A binder for this site on the DUF3805 domain-containing protein from Bacteroidota faces a mixed chemical problem. The target's strands and an adjoining helix expose aromatic and aliphatic side chains, while many carboxylates and some basic groups lie around them. The binder has to cover the nonpolar surface without stranding those charges away from water or a partner.

Target sequence: MNYKKFKSNQGWLSFEYPSSMIQIEEDEGTYLFYTEDTGSFRITPLLLEGKGNFDTDQFLRNRQREYGGEIKLNSAQNEYLYYKSLDEDDDLIIYNWIFAKNDKIIYCSYTIDVDTEEQEKIIIEKREVLTIIENLNFV

Starting minibinder, 86 residues: MSDDYVLIIFMDPRPKGAREKLTFSVFDVSPDKGFEKVHEATKKSEDKNLSPEEKKKFRKELLEKMIEKLEEAGLDEVVEEVKKLI

A model of the two together, with the target as the first chain:
Amino acid sequence: MNYKKFKSNQGWLSFEYPSSMIQIEEDEGTYLFYTEDTGSFRITPLLLEGKGNFDTDQFLRNRQREYGGEIKLNSAQNEYLYYKSLDEDDDLIIYNWIFAKNDKIIYCSYTIDVDTEEQEKIIIEKREVLTIIENLNFV
Amino acid sequence: MSDDYVLIIFMDPRPKGAREKLTFSVFDVSPDKGFEKVHEATKKSEDKNLSPEEKKKFRKELLEKMIEKLEEAGLDEVVEEVKKLI
Repeated sequence: MNYKKFKSNQGWLSFEYPSSMIQIEEDEGTYLFYTEDTGSFRITPLLLEGKGNFDTDQFLRNRQREYGGEIKLNSAQNEYLYYKSLDEDDDLIIYNWIFAKNDKIIYCSYTIDVDTEEQEKIIIEKREVLTIIENLNFV
Repeated sequence: MSDDYVLIIFMDPRPKGAREKLTFSVFDVSPDKGFEKVHEATKKSEDKNLSPEEKKKFRKELLEKMIEKLEEAGLDEVVEEVKKLI
């Protein structure tokens, strides 16, 4: 099992991901990780600008009120909102994780076609994504 | 710049090669507003696999949509910040 290291351009977000995934930098500071014929993992690290006293706990609770889901802690003790959503126009399942702490917000998602959720390769890839989420640490 | 507002452009989740989808949100982060979302605009492209030039136009259209909302709300200082993003 081989892994590659990722580090965001801003330098405060890093993690390891399976070497089989292709990594592409997209617009608006989003990083895409995927393999052919499976799902798409996206992560968008945002650094909030200003006086630095942002109520990011309230940000998460407001997003929970808006989208539903559950606020959880990962293994690195970082709070995130998890929720599952559907894009009915494109028949997609989207698993969402939103981290918010201090002056940082991280949007994470794993997107698959609705009919693929039970495929072995999707189950395996989703497990790798969950490992990234569970170990996600940032300063 | 207004210390009370945070502006986020977010690329909505989608599969690789899908239509572009962007959301622009304005949050009020003043102490008494609790990080409330006060304005939002979302746009999804008509076509897949936009060229770099088409992506620029798509993004600009979203920003112009947000400017219109902010002008109607009388948030001129935030309008000026959005214009800098164009």

All structures and binding outcomes here come from computation, and none has been measured. Each trial mutates the working design, meaning the best binder so far, and is compared with it.

## Trial 1: Arg14Met

Binder Arg14 sits in a loop and makes a backbone hydrogen bond to target Arg42. With methionine here, predicted affinity increases, and the mutation is kept. The hydrogen bond persists, and binder Phe35 gains contact with target Phe54. Removing a positive charge near Arg42 may relieve repulsion.

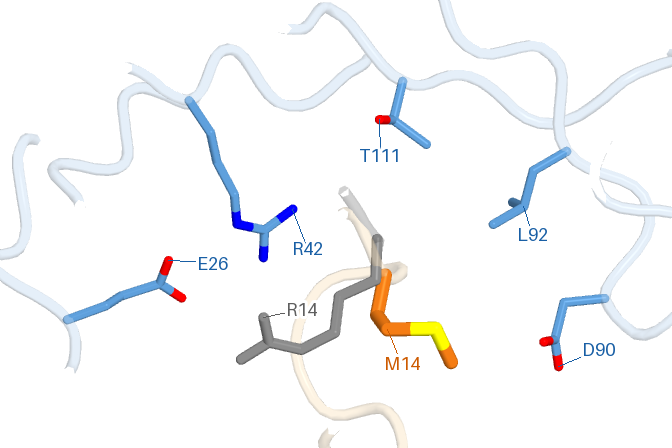
Arg14Met, with the old side chain gray, the new one orange, and target residues including Arg42, Asp90 and Leu92 blue. Here and below, any dashes link polar atoms that lie close in one sampled model; the description keeps to bonds found in a majority of the models.

## Trial 2: Phe27Ala

Phe27, on the binder's second strand, rests against target Phe59. Cutting it back to alanine makes the modelled interface deteriorate sharply. Alanine makes no lasting target contact, and binder Ile8 and Lys55 also lose their partners. The aromatic pair probably helps seat the wider interface.

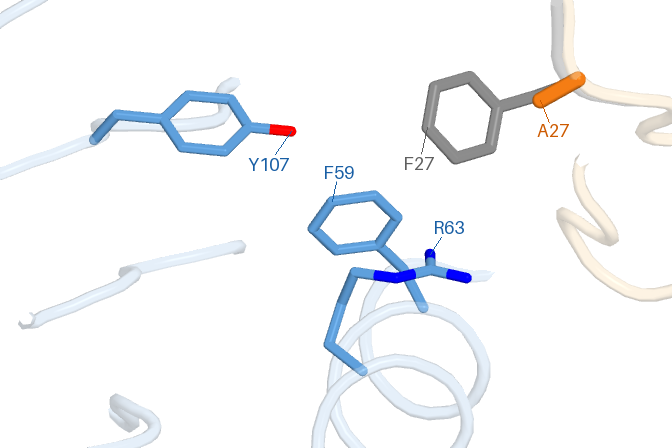
Phe27Ala beside target Phe59, Arg63 and Tyr107.

## Trial 3: Ile8Val/Glu36His

Binder Ile8, on the first strand, touches target Leu46, while Glu36, on the third, forms a salt bridge with target Arg65. The double mutant is far inferior by the score. Valine still reaches Leu46, but histidine only grazes target Asn62. The lost salt bridge is a plausible cause, though the smaller valine may contribute.

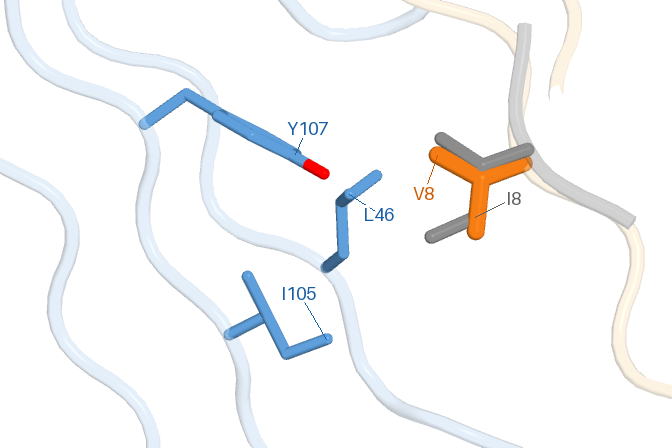
Ile8Val with target Leu46, Ile105 and Tyr107.

## Trial 4: Phe10Lys

Lysine replaces a first-strand phenylalanine that lies against target Tyr107. The mutation is predicted to be harmless, but brings no gain and is not kept. Lysine also contacts Tyr107, so its methylene chain may stand in for the ring.

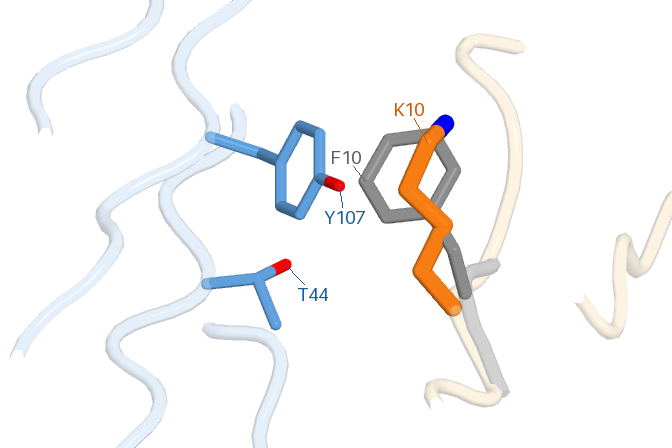
Phe10Lys near target Thr44 and Tyr107.

## Trial 5: Leu22Phe

Leu22, on the binder's second strand, only brushes target Glu28. The phenylalanine variant underperforms badly in silico. Its ring presses against target Asp27 and Glu28, while binder Met11 loses contact with Asp27. The added bulk may crowd this acidic turn and shield it from water.

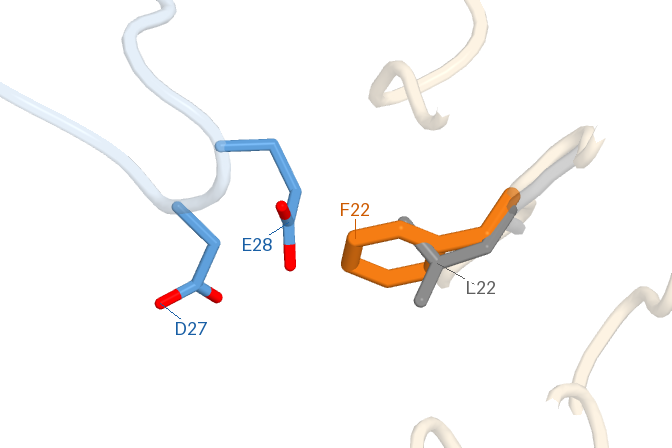
Leu22Phe next to target Asp27 and Glu28.

## Trial 6: Met11Ile/Phe24Leu

Binder Met11, on the first strand, lies across target Glu26, Asp27 and Thr30; binder Phe24, on the second, has no stable target partner. Predicted affinity decreases when both are mutated. Ile11 touches target Asp27 and Glu28 only, and Leu24 makes no contact. A branched side chain may follow this surface less well than flexible methionine, although position 24 could matter through the binder's fold.

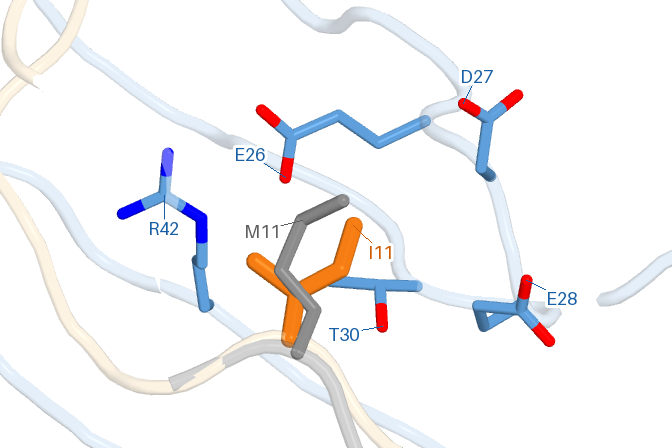
Met11Ile among target Glu26, Asp27, Glu28 and Thr30.

## Trial 7: Val6Ser/Glu36Tyr

Val6, on the binder's first strand, lightly touches target Leu48 and Phe54, and binder Glu36 pairs with target Arg65. Together these mutations are predicted to be very harmful. Serine merely skims target Glu49, and tyrosine target Asn62. The salt bridge disappears, as do backbone hydrogen bonds from binder Gly34 and Phe35 to Asn62, suggesting a looser hold on the target helix. Either mutation could be responsible.

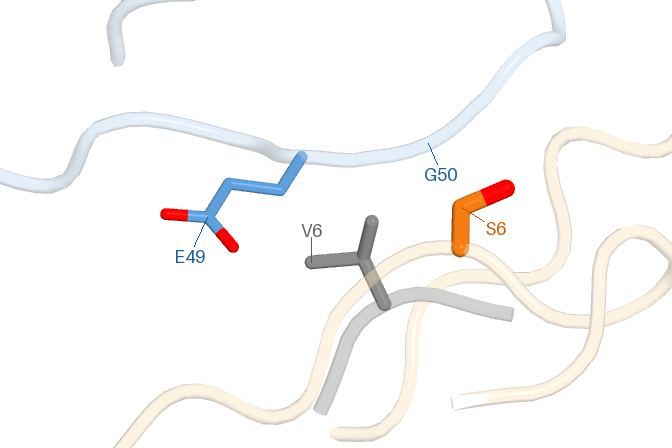
Val6Ser near target Glu49 and Gly50, with the old binder laid onto the new pose.

## Trial 8: Lys16Arg/Glu77Asp

Binder Lys16 reaches from its loop to target Tyr34, whereas Glu77, in the binder's second helix, has no regular target contact. The modelled interface improves, and both mutations enter the working design. Arg16 lies against target Leu32 and Tyr34 and hydrogen bonds to Ser40. Its flat guanidinium group, rich in hydrogen bond donors, offers a possible explanation, but neither mutation is tested alone.

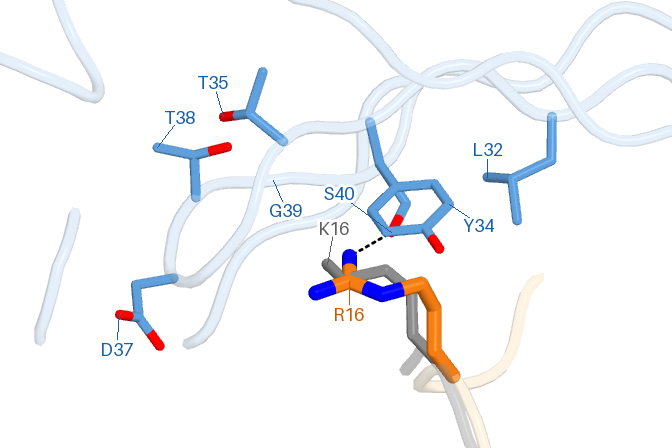
Lys16Arg with target residues including Leu32, Tyr34 and Ser40.

## Trial 9: Ala18Gly

Ala18 lies in the same binder loop, without a lasting contact of its own. The glycine variant is superior by the score and becomes the working design. Gly18 also stays off the target, but binder Arg16 gains hydrogen bonds to the backbone of target Thr35 and Gly39. Glycine allows backbone angles that alanine disfavors, which may let the loop settle better.

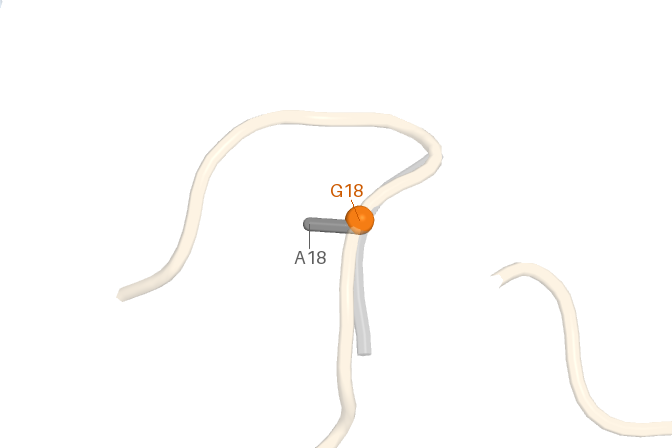
Ala18Gly, with no target residue close enough to draw.

## Trial 10: Leu85Lys

Leu85, in the binder's second helix, does not engage the target. Lysine leaves predicted affinity about the same and is not adopted. It finds no partner either, as expected for a position away from the interface.

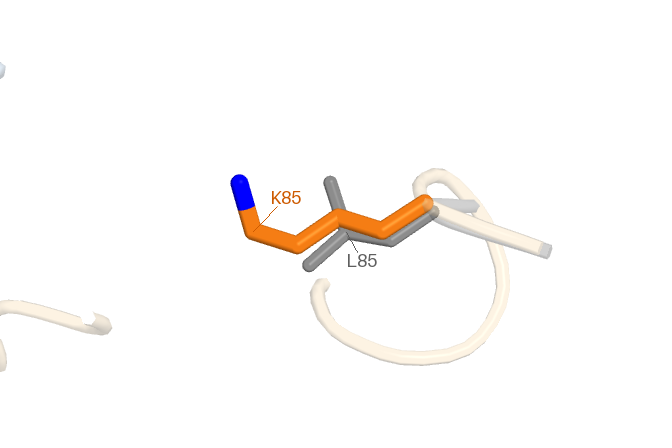
Leu85Lys, with no target residue in drawing range.

## Trial 11: Met14Leu

Binder Met14 holds the backbone hydrogen bond to target Arg42. Leucine performs comparably in silico, so methionine stays. The bond survives, which suggests that either uncharged, nonpolar side chain suits this position.

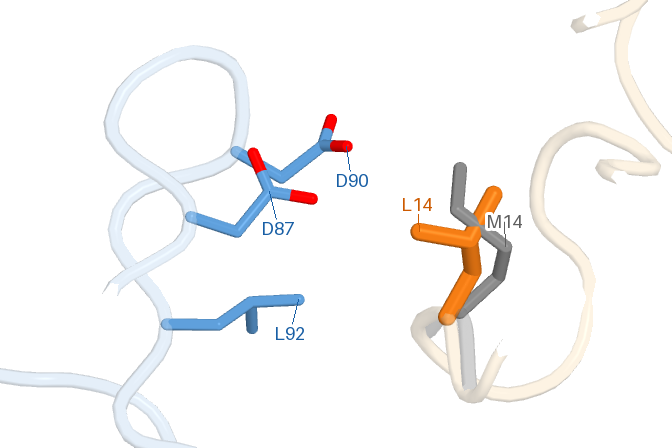
Met14Leu near target Asp87, Asp90 and Leu92.

## Trial 12: Arg16Pro

Binder Arg16 now touches target Leu32 and Tyr34 and hydrogen bonds to Ser40 and the backbone of Thr35, Thr38 and Gly39. Proline is about equal by the score, and arginine is retained. Pro16 gives up those hydrogen bonds but sits against Leu32, Tyr34 and Ser40, while binder Arg19 gains a salt bridge to target Asp90. These contacts may compensate, or the hydrogen bonds may be worth less than they appear.

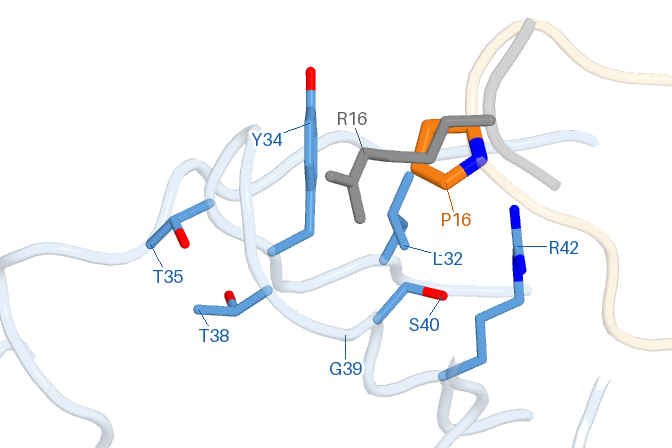
Arg16Pro with target residues including Leu32, Tyr34 and Ser40.

## Trial 13: Met11Pro/Met14Tyr

In the working design, Met11 spans target Glu26, Asp27, Glu28 and Thr30, and Met14 bonds through its backbone to target Arg42. Predicted affinity decreases steeply for the double mutant. Tyr14 adds hydrogen bonds to target Asp87 and Asp90, yet Pro11 retains only Glu28. Proline lacks an amide hydrogen and often distorts strands, making it a likely cause, though tyrosine cannot be excluded.

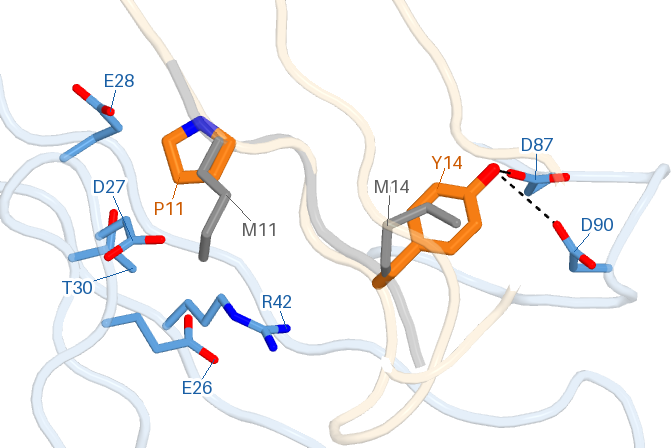
Met11Pro/Met14Tyr with target residues including Glu28, Arg42, Asp87 and Asp90.

## Trial 14: Met11Pro/Val29Pro

Prolines replace binder Met11, on the target's acidic turn, and binder Val29, a loop residue touching target Phe54. The modelled interface deteriorates severely. Pro11 again reaches only target Glu28, Pro29 leaves Phe54, and binder Phe35 loses target Leu48. Two large losses sharing Met11Pro cast suspicion on it without isolating it.

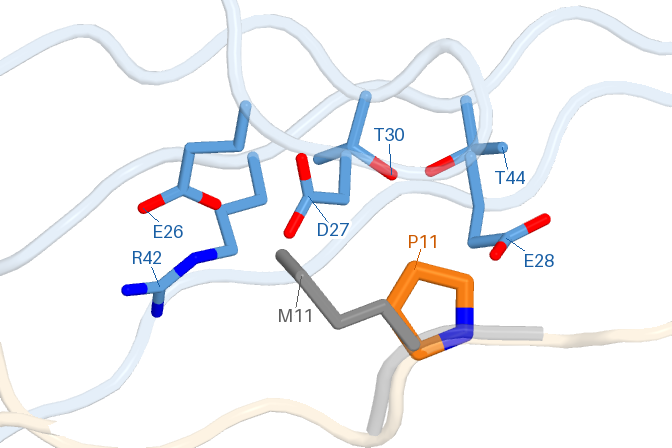
Met11Pro with target residues including Glu26, Asp27, Glu28 and Thr30.

## Trial 15: Glu40Arg

Glu40, on the binder's third strand, sits near the like charge of target Glu66. Reversing its charge is predicted to be harmful. Arg40 does form a salt bridge with Glu66, but binder Glu36 loses its bridge to target Arg65. The exchange appears unfavorable, a reminder to judge neighboring charges as a network.

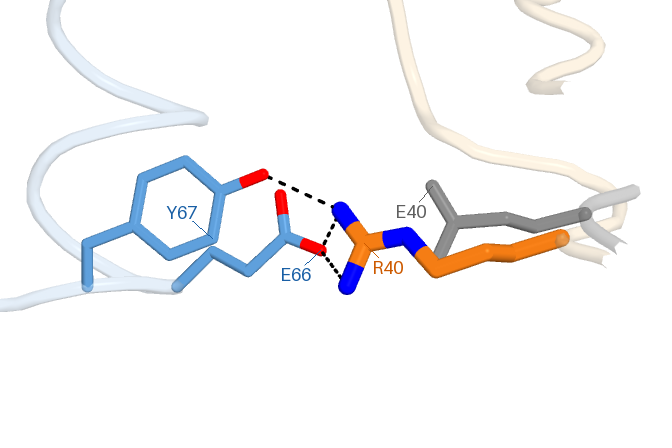
Glu40Arg beside target Glu66 and Tyr67.

## Trial 16: Lys55Arg

From the binder's first helix, Lys55 forms a salt bridge with target Asp27. Arginine underperforms in silico. The bridge remains, while binder Met11 loses target Thr30. The larger group may disturb nearby packing, but the contacts give no firm explanation.

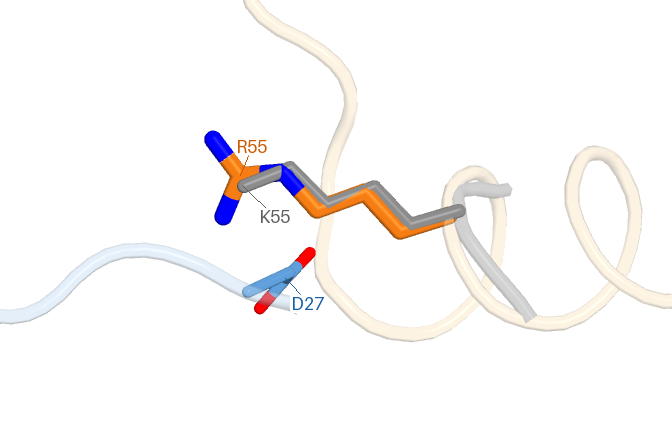
Lys55Arg with target Asp27.

## Trial 17: Arg16Leu

Leucine replaces binder Arg16, which covers target Leu32 and Tyr34 and hydrogen bonds to the adjacent target loop. The modelled interface is about as good as before, and the working design stands. Leu16 keeps only the Tyr34 contact. Together with the proline result, this suggests that arginine's hydrogen bonds are dispensable.

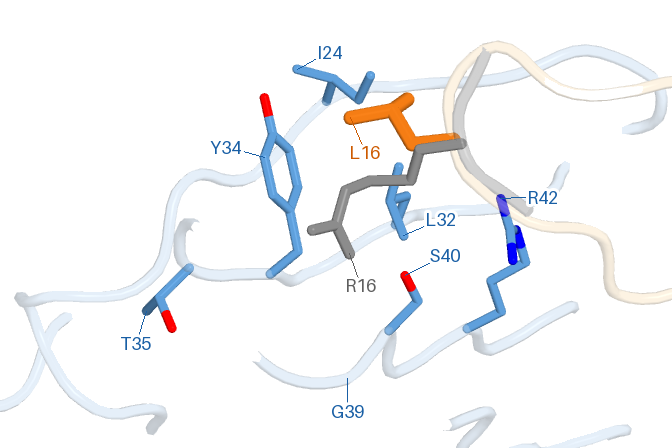
Arg16Leu with target residues including Leu32, Tyr34 and Ser40.

## Trial 18: Met14Asp/Glu36Gln

Binder Met14 has its backbone bond to target Arg42, and binder Glu36 its salt bridge to target Arg65. This pair of mutations is markedly inferior by the score. Asp14 scarcely reaches Arg42, Gln36 only brushes target Asn62, and binder Arg16 loses its packing against target Leu32 and Tyr34. Repulsion between Asp14 and target Asp90, the missing salt bridge, or both could account for the loss.

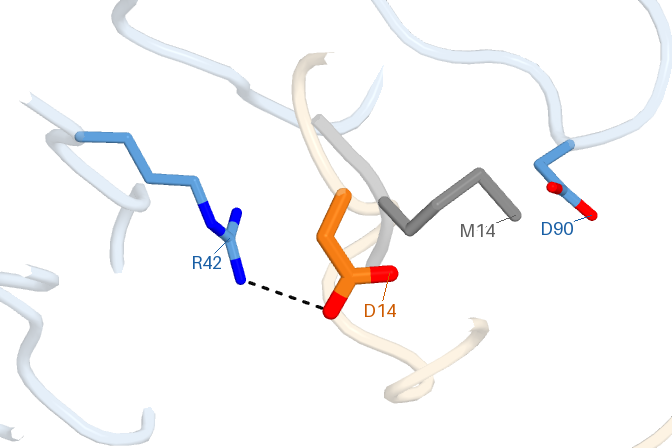
Met14Asp near target Arg42 and Asp90.

## What the predictions favor

The best design is the one from trial 9, carrying Arg14Met/Lys16Arg/Ala18Gly/Glu77Asp. It far outperforms the start in silico, and its interface is predicted with confidence.

Final sequence: MSDDYVLIIFMDPMPRGGREKLTFSVFDVSPDKGFEKVHEATKKSEDKNLSPEEKKKFRKELLEKMIEKLEEAGLDDVVEEVKKLI

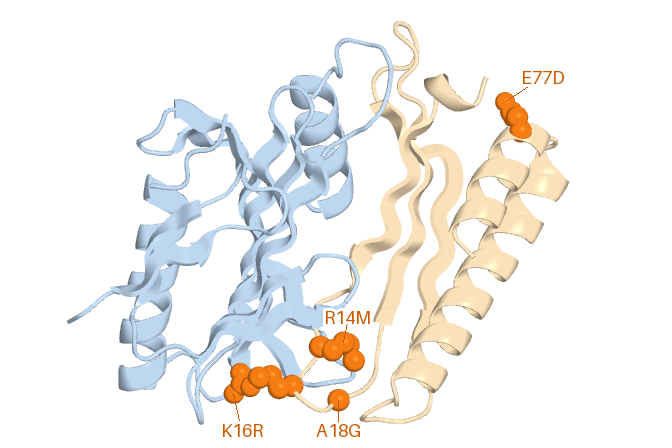
The final complex, with the target pale blue, the binder pale orange, and side chains that differ from the start as orange spheres.

The predictions favor a nonpolar center, with binder Phe27 against target Phe59 and binder Ile8, Val29 and Phe35 covering the surrounding hydrophobic surface. The case for a large side chain at 27 is the most direct, whereas position 10 accepts lysine as well as phenylalanine.

In the binder's loop, they favor methionine or leucine at 14, with its backbone bonded to target Arg42, and glycine at 18. Arginine, proline and leucine all serve at 16, and each touches target Tyr34.

At the rim, they favor lysine at binder position 55, facing target Asp27. They also appear to favor flexible Met11 and acidic Glu36 on the binder, although that evidence comes from double mutants. Every variant that loses the bridge from Glu36 to target Arg65 fares worse.

The changes to avoid, by these predictions, are trimming binder Phe27, adding aromatic bulk at 22 and reversing the charge at 40, and probably also placing proline at 11 or an acid at 14.